Student: What chemical problem does this site on major sperm protein isoform alpha, from Ascaris suum, pose for a nanobody?

Tutor: It mixes greasy side chains, charges of both signs and exposed backbone, so a binder must cover nonpolar surface without stranding polar groups. Every structure and binding outcome here is a prediction, with no measurement behind it.

Student: These are the sequences, numbered sequentially along each chain.

Target: AQSVPPGDINTQPSQKIVFNAPYDDKHTYHIKITNAGGRRIGWAIKTTNMRRLSVDPPCGVLDPKEKVLMAVSCDTFNAATEDLNNDRITIEWTNTPDGAAKQFRREWFQGDGMVRRKNLPIEYNL

Starting nanobody: QVQLQESGGGLVQAGGSLRLSCAASGRTFSRYVFGWFRQAPGKEREFVAAIGWSPGNTYDADSVKGRFAISRDNAKNTVYLQMNSLKPEDTAVYYCAADLFGATPDSSEFWDYWGQGTQVTVSS

Each round makes a replacement in the baseline, the best nanobody so far. What does N57D in CDR2 do?

Tutor: It is predicted to diminish binding sharply. N57 hydrogen-bonds to the backbone of target T47, T48 and M50, whereas the variant has no reliable pose. Aspartate cannot donate hydrogen bonds as the amide can, a likely cause.

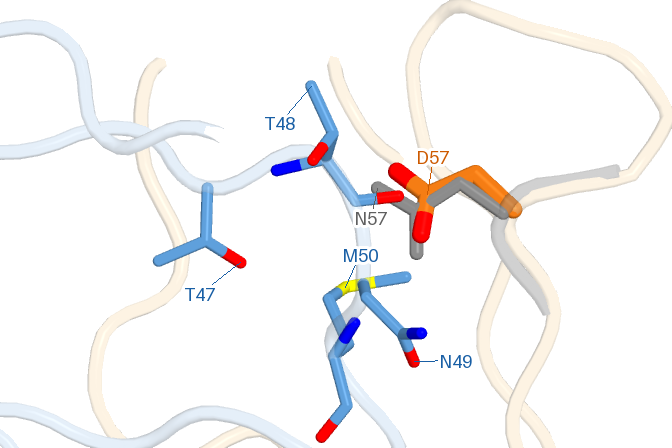
N57D laid onto the earlier pose near target T47 to M50, with the old side chain gray, the new one orange and target residues blue. In every panel, a dashed line is a polar contact in that particular model; the text follows the consensus of the predictions, so the two can differ.

Student: And L100V, in CDR3?

Tutor: Predicted affinity is far lower. L100 rests against target Q110, and with valine no convincing complex forms. The shorter, branched side chain may fit poorly.

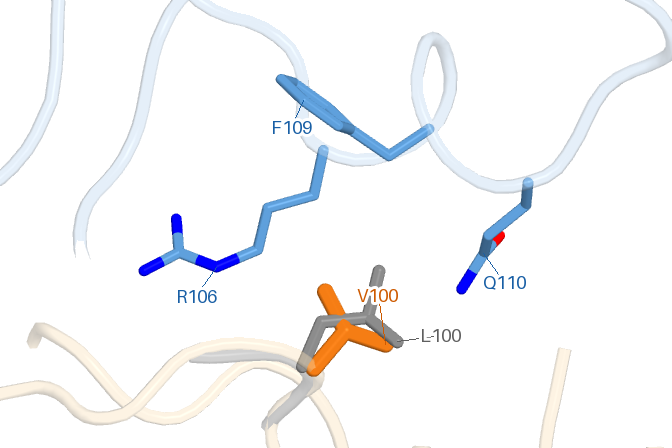
L100V laid onto the earlier pose, with target R106, F109 and Q110.

Student: What about R31M in CDR1?

Tutor: It underperforms badly in silico. R31 hydrogen-bonds to the backbone of target F109. Methionine offers neither a donor nor a charge, and the pose becomes uncertain.

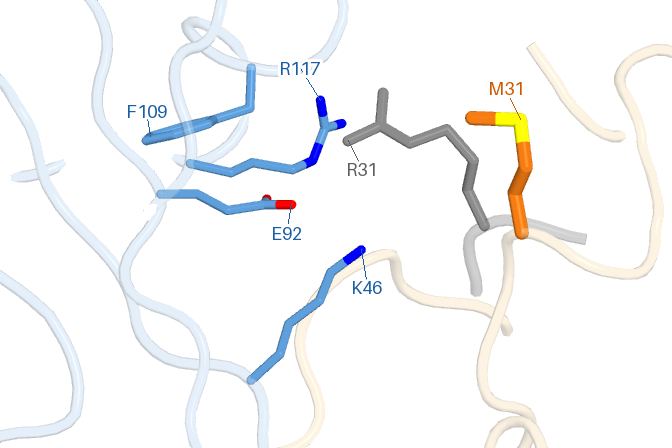
R31M with target K46, E92, F109 and R117.

Student: How does N57S fare?

Tutor: Predicted binding is greatly reduced, with no dependable pose. Serine can donate a hydrogen bond, but is probably too short to reproduce asparagine's grip on the target loop.

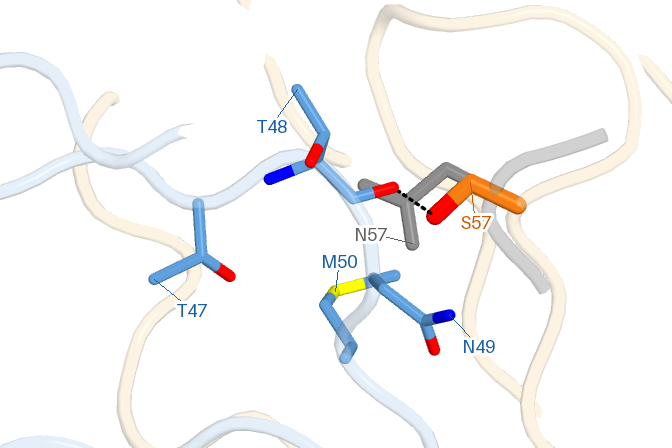
N57S with target T47 to M50.

Student: What happens with D99K in CDR3?

Tutor: It is expected to hurt a great deal. D99 forms a salt bridge with target R106. Lysine would put like charges together, which may be why no clear pose emerges.

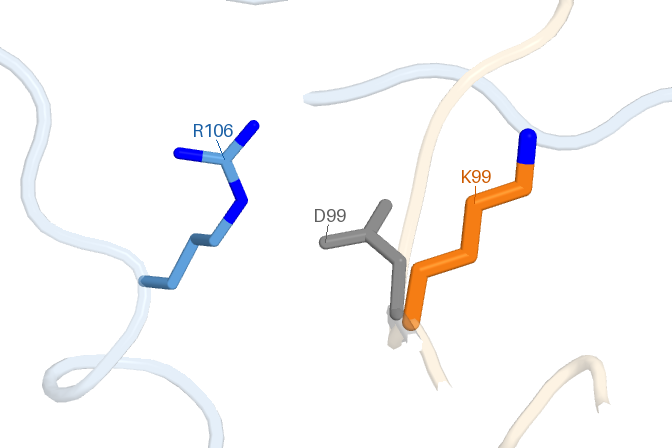
D99K with target R106.

Student: And R31K?

Tutor: Predicted binding is essentially unchanged, so the starting design remains the baseline. Lysine holds no steady contact, and binder F101 loses touch with target F104. The bond to target F109 thus seems dispensable; given the methionine result, positive charge may matter more.

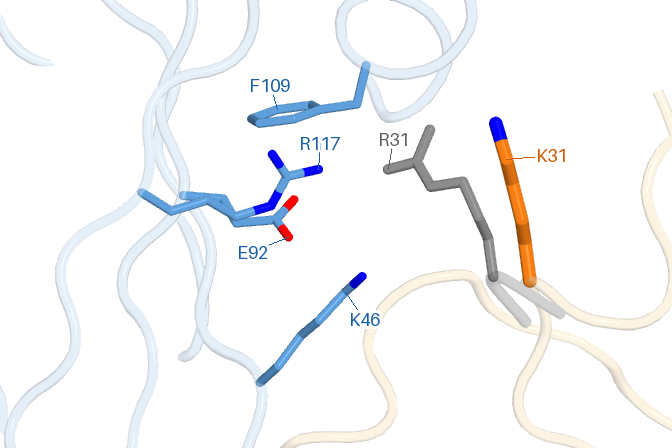
R31K with target K46, E92, F109 and R117.

Student: What does D112H do in CDR3?

Tutor: It is predicted to boost binding and becomes the baseline. Histidine lies against target R106, as aspartate does, and adds a hydrogen bond to target E107. That plausibly outweighs the lost contact between binder F101 and target F104.

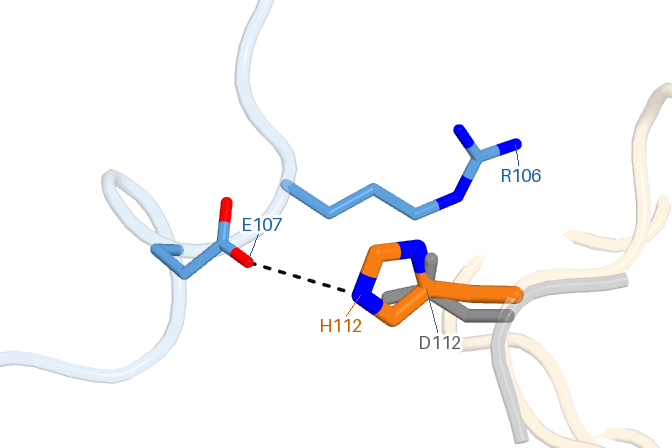
D112H with target R106 and E107.

Student: How about F110Y, in the same loop?

Tutor: Predicted affinity is higher, and tyrosine is carried forward. Either ring touches target P58 while its backbone bonds to target R106. Elsewhere, binder T104 gains a hydrogen bond to target V55's backbone, binder R31 and F101 regain target F109 and F104, and binder N57 lets go of target T47. The benefit may come from a resettled interface.

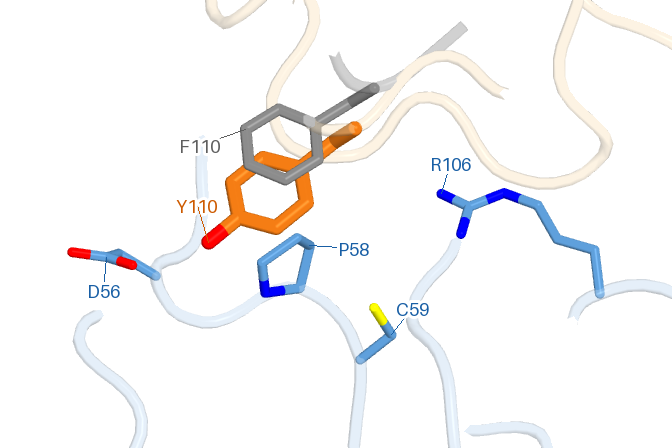
F110Y with target D56, P58, C59 and R106.

Student: And H112Y?

Tutor: It underperforms in silico. Tyrosine keeps histidine's contacts and adds packing against target E107, while binder F101 slips off target F104. The larger ring may fit less well, but the contacts don't settle it.

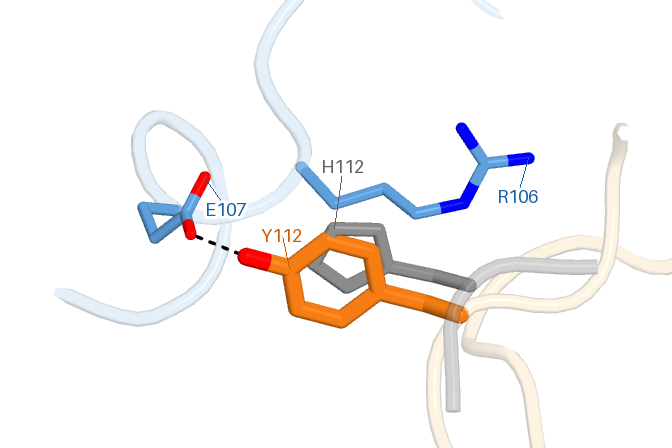
H112Y with target R106 and E107.

Student: What comes of F101L in CDR3?

Tutor: Predicted binding falls steeply. F101 nestles among target A44, I45, K46, F104, R106 and F109, and leucine yields no trustworthy pose. This hollow apparently needs a broad, flat ring.

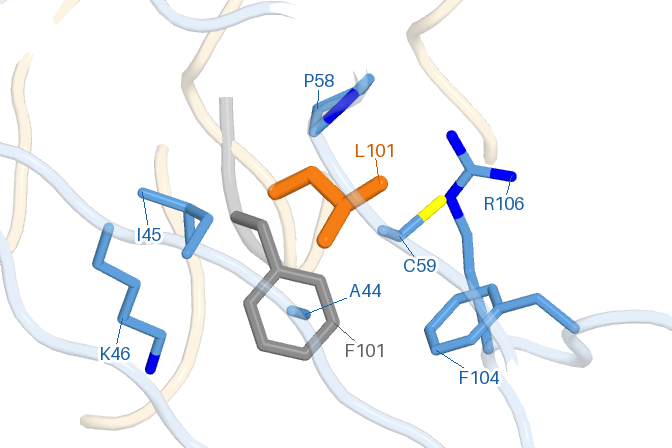
F101L with target A44, I45, K46, F104 and R106.

Student: And Y59S in CDR2?

Tutor: Predicted affinity is about the same, so tyrosine stays. Serine still touches target M50 and R51, though binder Y113 loses a hydrogen bond to target Q110. The ring appears unnecessary here.

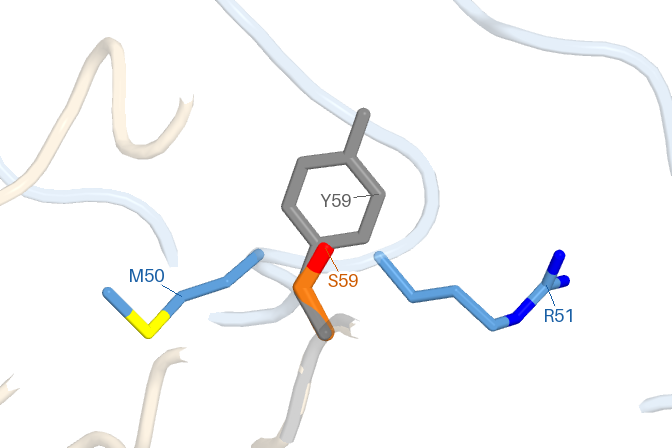
Y59S with target M50 and R51.

Student: What does Y110M do?

Tutor: It is expected to hurt. Methionine keeps the contacts with target P58 and R106, and binder N57 regains target T47. However, binder T104 loses its bond to target V55, and binder R31 nears the like-charged target R117. That T104 bond appears with tyrosine but not phenylalanine or methionine, suggesting that tyrosine helps position the loop.

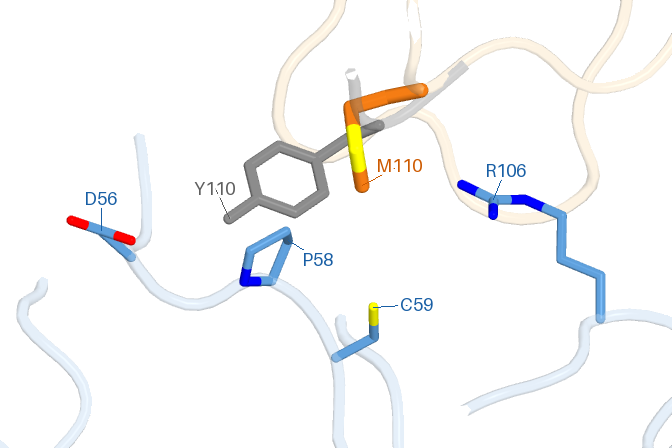
Y110M with target D56, P58, C59 and R106.

Student: How does N57F fare?

Tutor: It is predicted to diminish binding severely, leaving no credible pose. The bulky ring cannot make asparagine's hydrogen bonds to the backbone of target T48 and M50. With aspartate and serine, this points to a need for the amide itself.

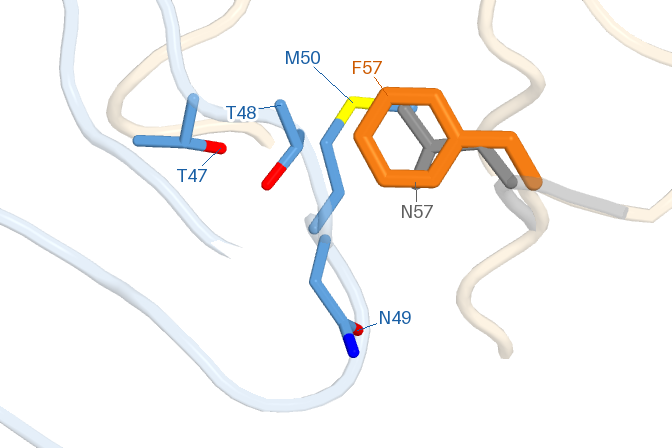
N57F with target T47 to M50.

Student: And S107R in CDR3?

Tutor: It outperforms the baseline in silico and takes its place. Serine has no lasting contact, whereas the long, positive arginine reaches target D56. The resulting salt bridge is the likely gain.

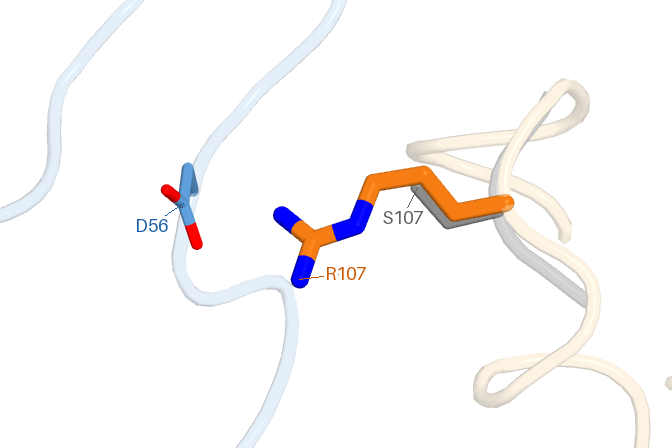
S107R with target D56.

Student: What about T104S, nearby?

Tutor: Predicted binding is effectively unchanged, and threonine stays. Both hydrogen-bond to target V55's backbone, so the shared hydroxyl probably suffices. Serine also touches target P58, binder A103 pairs backbones with V55, and binder Y110 meets target C59, all without evident benefit.

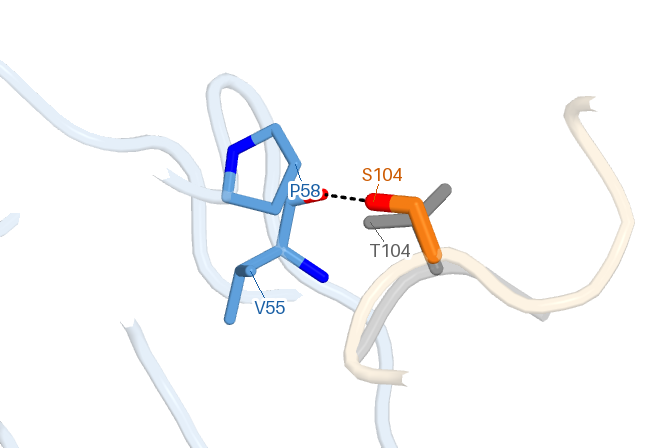
T104S with target V55 and P58.

Student: And H112E?

Tutor: Predicted affinity holds level, so histidine remains. Glutamate trades the hydrogen bond to target E107 for a salt bridge with target R106. Acidity is evidently tolerated, so the original aspartate may simply be too short.

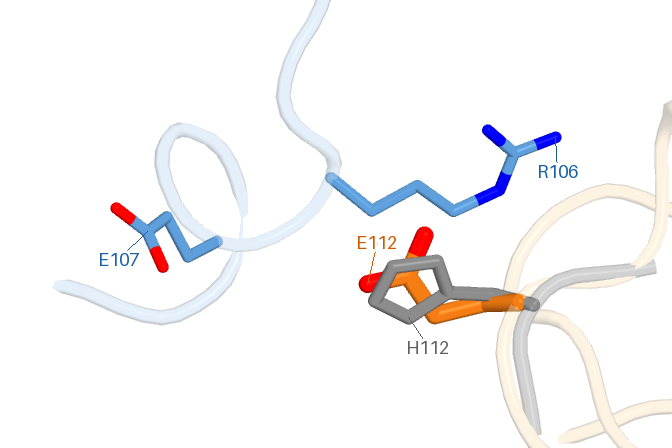
H112E with target R106 and E107.

Student: What happens with D99W?

Tutor: Predicted binding is much reduced. The salt bridge to target R106 disappears, and tryptophan finds no stable contact. Binder F101 and Y110 also lose R106, and F101 loses target F104. Aspartate may hold that arginine in place for its neighbours.

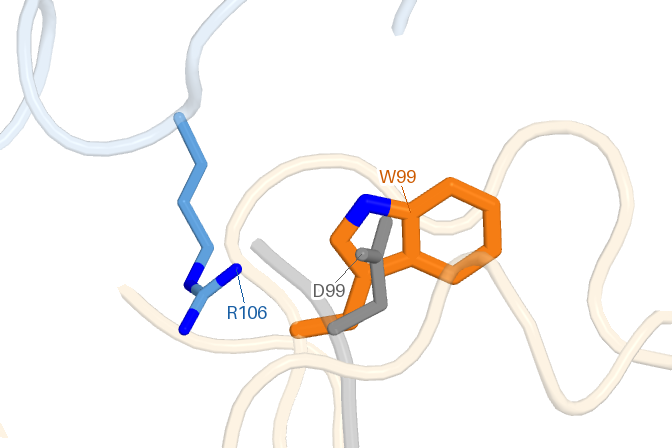
D99W with target R106.

Student: Which design is best overall?

Tutor: The one carrying D112H, F110Y and S107R. Its predicted binding is far better than at the start, and its interface is modelled with confidence.

Final nanobody: QVQLQESGGGLVQAGGSLRLSCAASGRTFSRYVFGWFRQAPGKEREFVAAIGWSPGNTYDADSVKGRFAISRDNAKNTVYLQMNSLKPEDTAVYYCAADLFGATPDRSEYWHYWGQGTQVTVSS

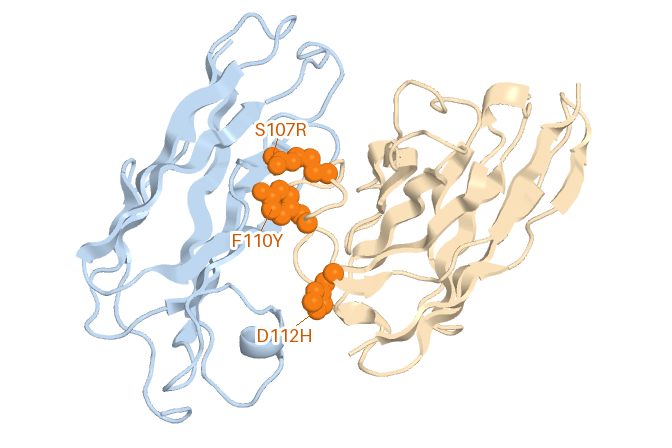
The final complex, with the target pale blue, the binder pale orange and side chains that differ from the start as orange spheres.

Student: So what does this target want from a binder?

Tutor: The predictions favor an aromatic F101 in the hollow by target I45 and F109, an acidic D99 facing target R106, the N57 amide against the target's T48 and M50 backbone, and L100 on target Q110. Around that core, they favor binder R107 opposite target D56, binder Y110 on target P58, and histidine or glutamate at binder 112. Binder 31 seems to want a positive charge, while serine serves at binder 59 or 104.

They disfavor shrinking binder 100 or 101, swapping the amide at 57, and putting positive charge or bulk at 99. Methionine at binder 31 or 110 and tyrosine at 112 are also expected to hurt.